An arginine stands amid acidic and nonpolar side chains on a largely helical face of the target, a GrdX family protein from Bacilliculturomica massiliensis. A minibinder of 86 residues is modelled against this face. All structures and outcomes here are computational predictions, and real binding may differ.

The target sequence is: MRTTRIVTNNSRVEEYVKQDRRAFRLDAIEGDVRDVVFCARDLLLEGWSLTADPLGGRRERANPFLTVILEKSPRDSHWGLVGSGGLSGQSGEILRVEQLLALFERNEERLAALTQRQRSDYAAIDASLAIGVLDKL

The starting binder, which is the initial baseline, is: MSKEEKLAKIQYAMKEAKKLLENNASDEELIDFLSEKIVFFEGMPKIANVIRRIKYRFEKYGGRVDKMLKLVIVLLEGFEKEVENA

The two are predicted to dock like this:
Amino acid sequence: MRTTRIVTNNSRVEEYVKQDRRAFRLDAIEGDVRDVVFCARDLLLEGWSLTADPLGGRRERANPFLTVILEKSPRDSHWGLVGSGGLSGQSGEILRVEQLLALFERNEERLAALTQRQRSDYAAIDASLAIGVLDKL
Amino acid sequence: MSKEEKLAKIQYAMKEAKKLLENNASDEELIDFLSEKIVFFEGMPKIANVIRRIKYRFEKYGGRVDKMLKLVIVLLEGFEKEVENA
């Protein structure tokens, strides 16, 4: 049986997961994207795999919220992630979450200056992507 | 640099990282290893840049040495496969 684990700093995702009957494992992070990435990276080193691209396909814009959805299975996920070095598998997934951290670091001042309304919009975008992945499980 | 030379460098660095992991390397030993490997991989900038980022983040945020060495080993394994398949 596959176990789904969710690492997020987005309270909208937390609320959705807590109401879901599937009893997902939730790691609610009280920090920023850095803290989410560090937790997700540790899980990848422990043998967890990404269920979906945490950047949501072609989106390249930094977001102050991040949700990483992972699964633990005897078989690796094959959703075709390619890192900046052309890596695949565990190493490619680790490099992908490191790219999220780099993106956040490049935009840290702008993200810190967001208004409450702007932050709410970003939270909604992250939650929409995460819920879309979760509803397809 | 030939494919064989690239593979030999990657494999040597992985072996050294595994020894450090087995020997419970200190923070200083990890930082020295990462600093040395940035220069060691100057002819393979993709690898050198990844190691430079790991060193920067460890110095800035801290963390466990064993996890950082496991991270380096996993990434080097990925680059090894990339070079083998080139």
């Amino acid at each position: 049986m596959r176990t789904t684990r969710i690492v997020t700093n987005n309270s909208r995702v937390e609320e959705y997961v807590k109401q879901d009957r599937r009893a997902f494992r939730l790691d609610a992070i009280e920090g920023d994207v850095r803290d989410v990435v560090f937790c997700a990276r540790d899980l990848l080193l422990e043998g967890w795999s990404l269920t979906a691209d945490p950047l949501g396909g072609r989106r390249e814009r930094a977001n102050p919220f991040l949700t990483v959805i992972l699964e633990k299975s005897p078989r690796d996920s094959h959703w075709g992630l390619v890192g900046s070095g052309g890596l695949s598998g565990q190493s490619g997934e680790i490099l992908r979450v490191e790219q999220l951290l780099a993106l956040f670091e490049r935009n840290e001042e702008r993200l810190a200056a967001l208004t409450q309304r702007q932050r709410s919009d970003y939270a909604a975008i992250d939650a929409s992507l995460a819920i879309g992945v979760l509803d397809k499980l | 640099m030939s494919k064989e030379e690239k593979l030999a460098k990657i494999q040597y660095a992985m072996k050294e990282a595994k020894k450090l992991l087995e020997n419970n390397a200190s923070d200083e030993e990890l930082i020295d290893f990462l600093s040395e490997k940035i220069v060691f991989f100057e002819g393979m900038p993709k690898i050198a840049n990844v190691i430079r980022r790991i060193k920067y983040r460890f110095e800035k945020y801290g963390g466990r040495v064993d996890k950082m060495l496991k991270l380096v080993i996993v990434l080097l394994e990925g680059f090894e496969k990339e070079v083998e398949n080139a």

The arginine is target R41. From the binder's third helix, R57 pairs with target E98 and E105, while Y61 lies against target R34 and F38. From its fourth helix, K67 pairs with target D42, and L71, V74, L75 and F79 cover a stretch running from target R41 past I94 and S91 to L87 in a loop. Substitutions always refer to the binder.

The first candidate combines V50L and V74I. V50 only grazes target L95, whereas V74 rests on target Q90, S91 and I94. Predicted binding is stronger than that of the baseline. L50 now reaches L95, as does binder L75 in place of S91, and I74 keeps the valine's partners. Binder Y61 moves its hydrogen bond from target E105 to R34. Fuller burial of nonpolar surface may explain the gain, and both substitutions are carried forward.

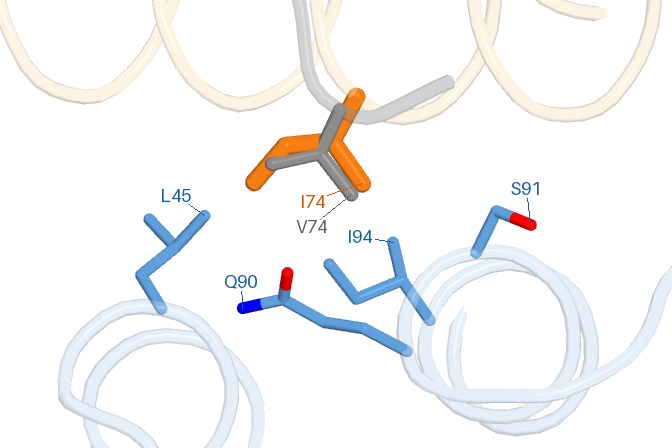
V74I is shown beside target Q90, S91 and I94, with the old side chain gray, the new one orange and target residues blue. Here and below, any dashes link polar atoms that lie close in one sampled model; the text counts only contacts that most of the models share.

K46R, K67R and L71V come next. K46 scarcely meets target G85, K67 touches target D42 and L45 and forms a salt bridge with the former, and L71 lies on target R41 and I94. The modelled hold on the target is much firmer. R46 hydrogen-bonds to the G85 backbone, R67 retains the lysine's contacts, and V71 sits on R41 and L45. The backbones of binder I74 and G78 also gain hydrogen bonds to target S91. The smaller valine may let the helix settle closer, although the three effects cannot be separated. This candidate becomes the baseline.

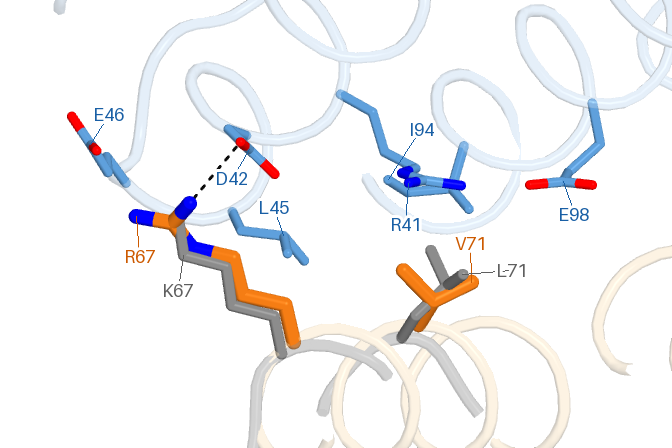
L71V and K67R are shown with target R41, D42, L45 and I94.

Another candidate carries R67N, M68E and I74S. R67 pairs with target D42, M68 brushes target R41, and I74 covers target Q90, S91 and I94. Predicted binding deteriorates. Each new side chain finds a polar partner: N67 hydrogen-bonds to D42, E68 forms a salt bridge with R41, and S74 hydrogen-bonds to Q90. These bonds may not repay the lost packing on I94, since polar groups must shed water to form them. The baseline stands.

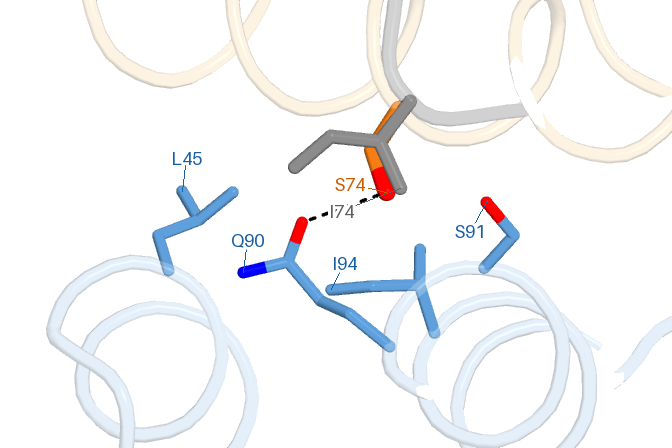
I74S is shown with target Q90, S91 and I94.

R53E, R67L and V71L are then made together. R53 touches target A102 and pairs with E105, R67 pairs with target D42, and V71 contacts target R41 and L45. Binding is predicted to be far weaker, and no reliable placement of the binder emerges. A glutamate facing E105 could be repelled, leucine offers D42 no polar partner, and the added bulk at 71 may undo the closer fit. None is retained.

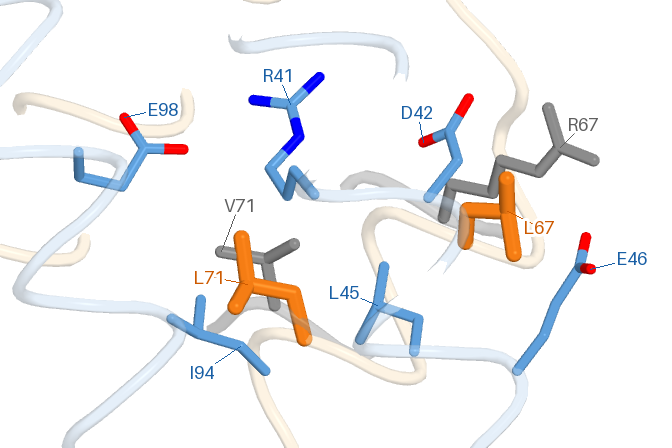
V71L and R67L are shown with target R41, D42 and L45.

L50F and R57E alter the third helix, where L50 rests on target L95 and R57 lies over target L101, pairing with E98 and E105. The computed hold is neither firmer nor looser. F50 makes only glancing contact with L95 and E98. E57 sits near the like charge of E98 but pairs with target R41, while binder R53 takes up E98. The backbone hydrogen bonds to target S91 disappear. This mixed patch of charges seems able to reshuffle its partners, and the baseline is kept.

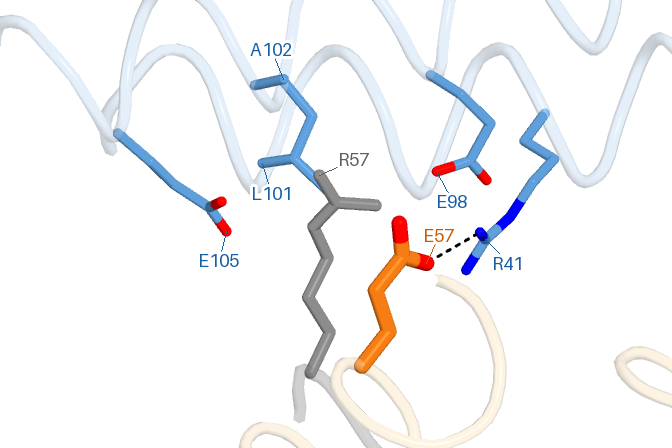
R57E is shown among target R41, E98, L101 and E105.

The next candidate joins R67L, M68Q and E77S. R67 contacts target D42 and L45, while M68 and E77 only skim target R41 and S91, respectively. Modelled binding deteriorates. L67 keeps L45 but abandons D42, Q68 remains marginal, and S77 has no lasting contact. The loss of a polar partner for D42 is the likeliest cause, though it is not isolated, and the candidate is set aside.

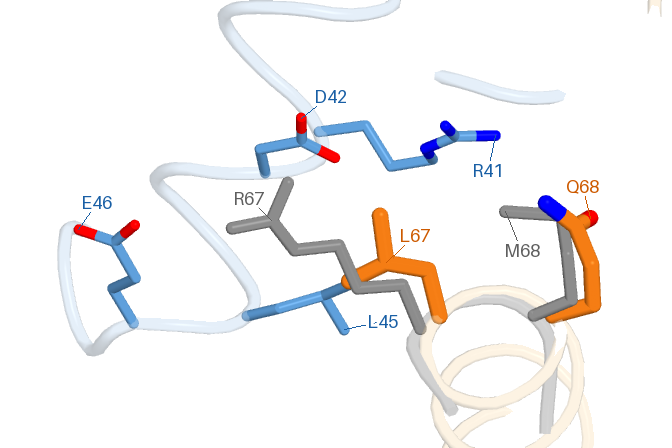
R67L and M68Q are shown with target R41, D42 and L45.

E82L changes a single residue near the end of the fourth helix, where the glutamate lies against target L87. Predicted binding is stronger than that of the baseline. The leucine contacts both G86 and L87 of the target loop. A nonpolar side chain plausibly suits this uncharged surface better than a carboxylate, which is costly to remove from water. L82 enters the baseline.

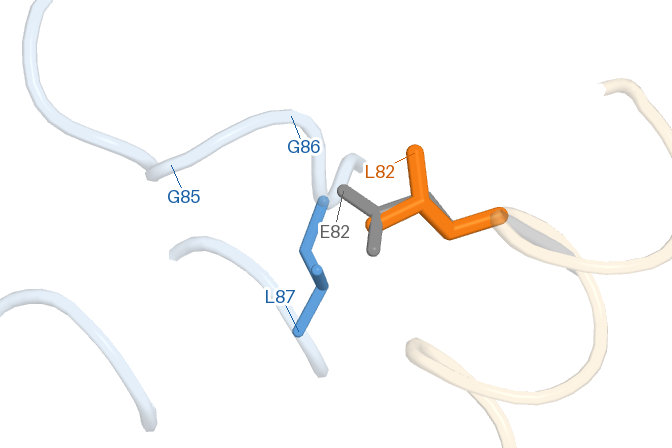
E82L is shown beside target G85, G86 and L87.

R46A, V71F and L75R follow. R46 bonds to the backbone of target G85, V71 sits on target R41 and L45, and L75 covers target I94 and L95. The expected hold is far looser, and the complex cannot be modelled with confidence. Alanine cannot make the side-chain bond to the loop, phenylalanine may crowd the valine's niche, and arginine would bring charge onto a hydrophobic patch. Any of these could contribute, and all are discarded.

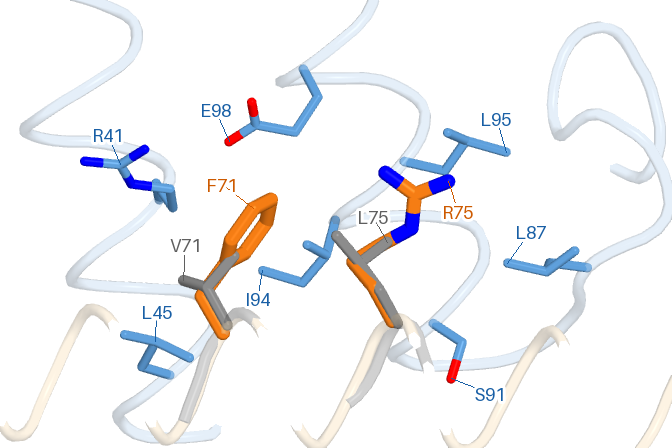
L75R and V71F, laid onto the earlier design's pose, are shown with target R41, L45, I94 and L95.

R53G is then paired with E59I. R53 touches target A102 and forms a salt bridge with E105, but also lies near the like charge of target R106. E59 has no regular partner on the target. Predicted binding improves. Neither new residue holds a contact, yet binder Y56 and R57 now pack against E105, with R57 also close to the positive target R41. Removing R53 may relieve repulsion and make room for its neighbours, while the contacts suggest no role for I59. Both pass into the baseline.

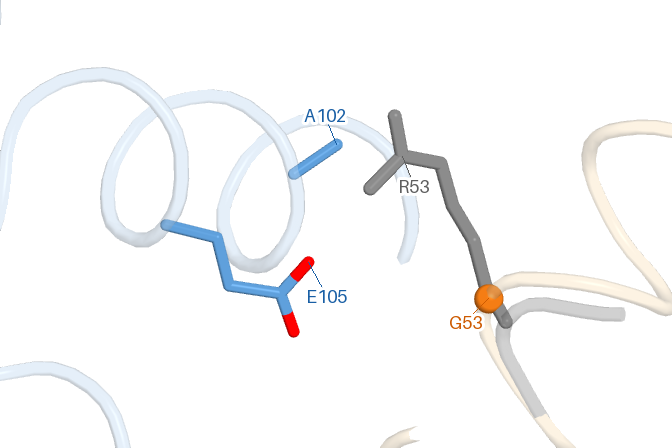
R53G is shown opposite target A102 and E105.

A further candidate introduces R46Y, I74V and E77Y. R46 bonds to target G85, I74 rests on target Q90, S91 and I94, and E77 grazes S91. Computed binding is on par with that of the baseline. Y46 loses the loop contact, V74 keeps the isoleucine's partners, and Y77 stays peripheral. Binder I54 and K70 gain packing on target E98 and L45, respectively. The bond to G85 appears dispensable in this setting, and the baseline is unchanged.

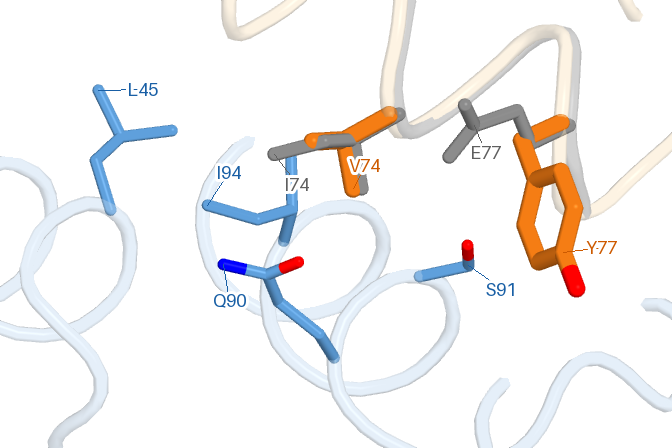
I74V and E77Y are shown with target Q90, S91 and I94.

L50D and R57L replace the leucine on target L95 and the arginine that pairs with target E98 and E105. The predicted hold is far looser, with no dependable binding geometry. Aspartate would set a charge against L95 and near E98, while leucine at 57 can form no salt bridge, unlike either the arginine or the glutamate tried there. Either change may be responsible, and neither is kept.

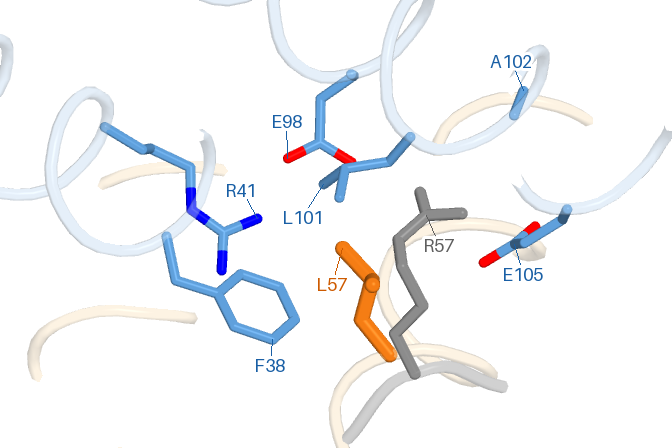
R57L, laid onto the earlier design's pose, is shown with target R41, E98, L101 and E105.

I54V, I74M and G78D are examined together. I54 only just reaches target E98, I74 lies on target Q90, S91 and I94, and the backbones of I74 and G78 bond to S91. Predicted binding deteriorates sharply, and the binder's position becomes uncertain. G78D is the natural suspect, because it inserts a charged side chain where the helix approaches the target closely, but it is not tested alone. The baseline stays.

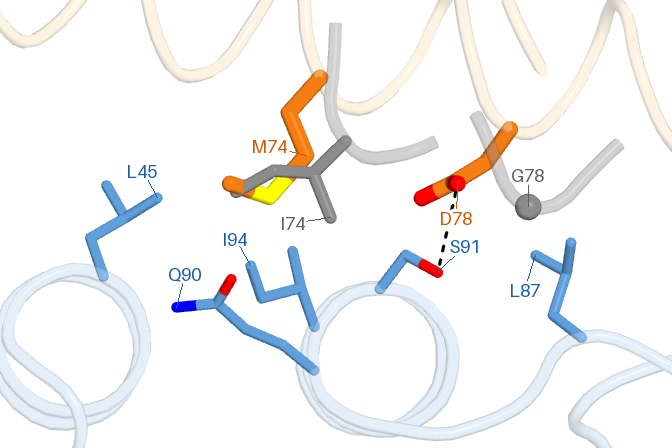
I74M and G78D are shown with target L87, Q90, S91 and I94.

I74L alone varies the branching of the side chain over target Q90, S91 and I94. Modelled binding is on par with that of the baseline. Leucine no longer packs on S91 but preserves the other contacts, including the backbone hydrogen bond. Elsewhere, binder L50 and I54 settle on target E98 and binder M68 leaves target R41. The exact shape at 74 seems to matter little, and isoleucine is retained.

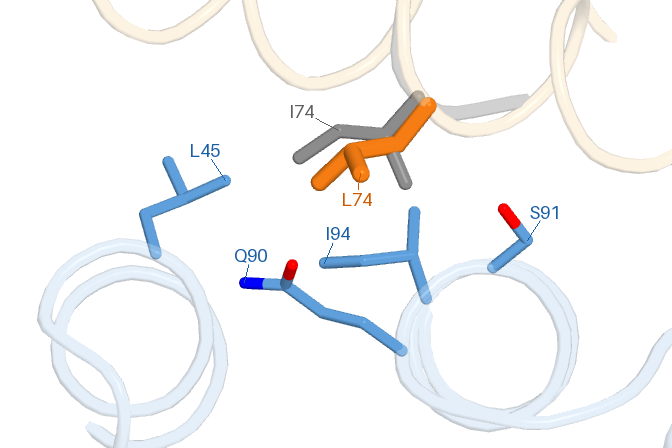
I74L is shown with target Q90, S91 and I94.

I74W and E77N again replace the isoleucine on target Q90, S91 and I94, along with the glutamate that skims S91. The expected hold is neither firmer nor looser. W74 packs on Q90 and I94 and keeps the backbone bond to S91, N77 remains marginal, and binder K60 gains a salt bridge with target E108. Position 74 is probably open enough to accommodate a large ring without profiting from it. Neither substitution is adopted.

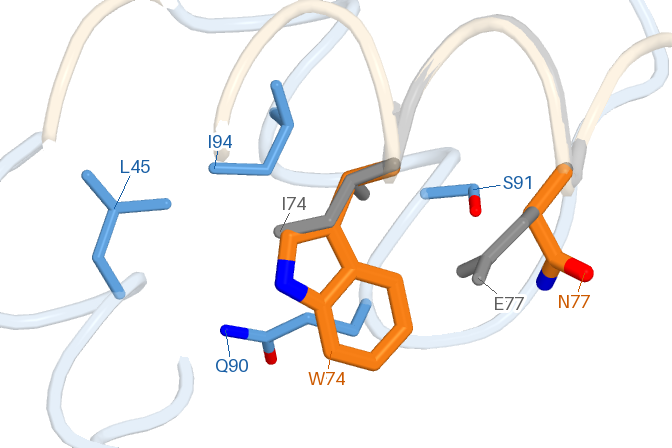
I74W and E77N are shown with target Q90, S91 and I94.

Y56Q and K70R affect a tyrosine lying on target E105 and a lysine that hardly reaches target L45. Predicted binding persists essentially unchanged. Q56 loses its contact, whereas R70 packs on L45 and hydrogen-bonds to its backbone, and binder K60 again pairs with target E108. Gains and losses may cancel, or all may be minor. The baseline holds.

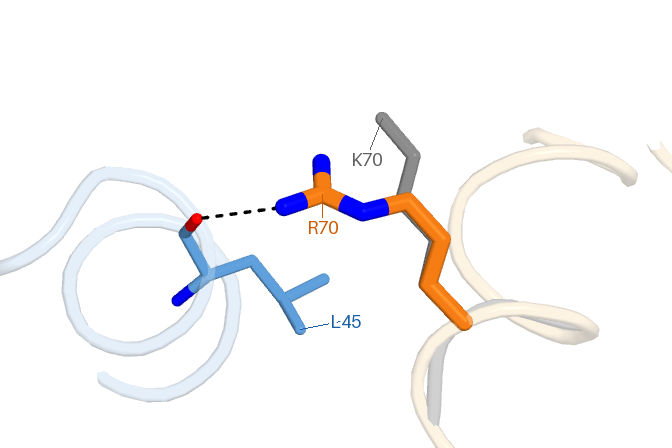
K70R is shown beside target L45.

R67Q removes the charge from the residue that pairs with target D42 and rests on L45. Computed binding is on par with that of the baseline, so arginine stays. Glutamine hydrogen-bonds to D42 and still covers L45, suggesting that a long polar side chain suffices here. Asparagine made similar contacts in a candidate predicted to bind more weakly, which points to its shorter reach or to the accompanying M68E and I74S.

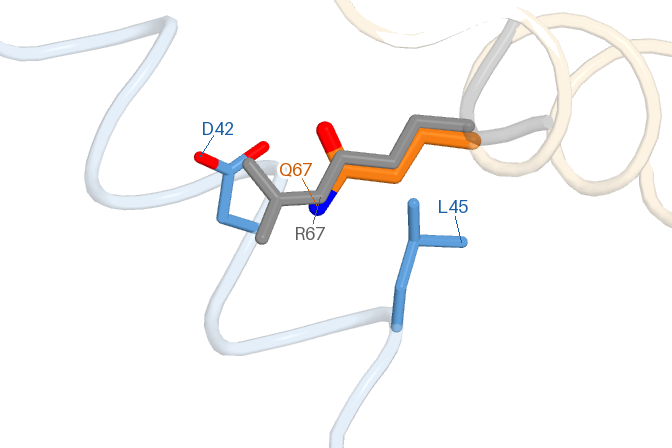
R67Q is shown with target D42 and L45.

The best design overall is the baseline established by R53G and E59I, which also carries K46R, V50L, K67R, L71V, V74I and E82L. Its interface is modelled with confidence, and its predicted binding is far stronger than that of the starting binder.

Its sequence is: MSKEEKLAKIQYAMKEAKKLLENNASDEELIDFLSEKIVFFEGMPRIANLIRGIKYRFIKYGGRVDRMLKVVIILLEGFEKLVENA

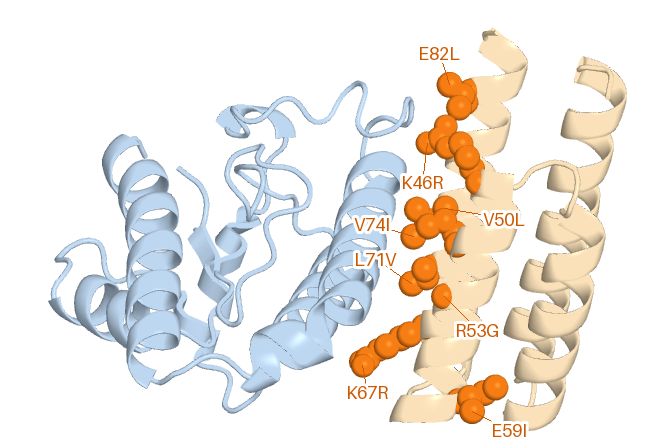
The final complex is shown with the target pale blue, the binder pale orange and the side chains that differ from the start as orange spheres.

Against this target, the predictions favor a closely seated fourth helix with a largely nonpolar face. On the binder, this means a compact valine at 71 against target R41 and L45, a hydrophobic residue at 74 over target I94, and glycine at 78 beside target S91. Leucines at 50 and 75 cover target L95, while F79 and L82 cover target L87, the leucine at 82 being the only gain traced to a single substitution. Around this core, the predictions favor a long polar residue at binder position 67 for target D42 and a charged one at 57 among target R41, E98 and E105. Binder Y61 stays on target R34 and F38, though it is never varied, and positions 46, 56, 70 and 77 appear permissive.

The changes to avoid all come from combined substitutions and are therefore less certain. The predictions disfavor charge at binder positions 50, 75 and 78, an acid at 53, added bulk at 71, serine at 74, and leucine at 57 or 67. New salt bridges and hydrogen bonds do not by themselves improve predicted binding, which seems to depend more on close fit and well-covered hydrophobic surface.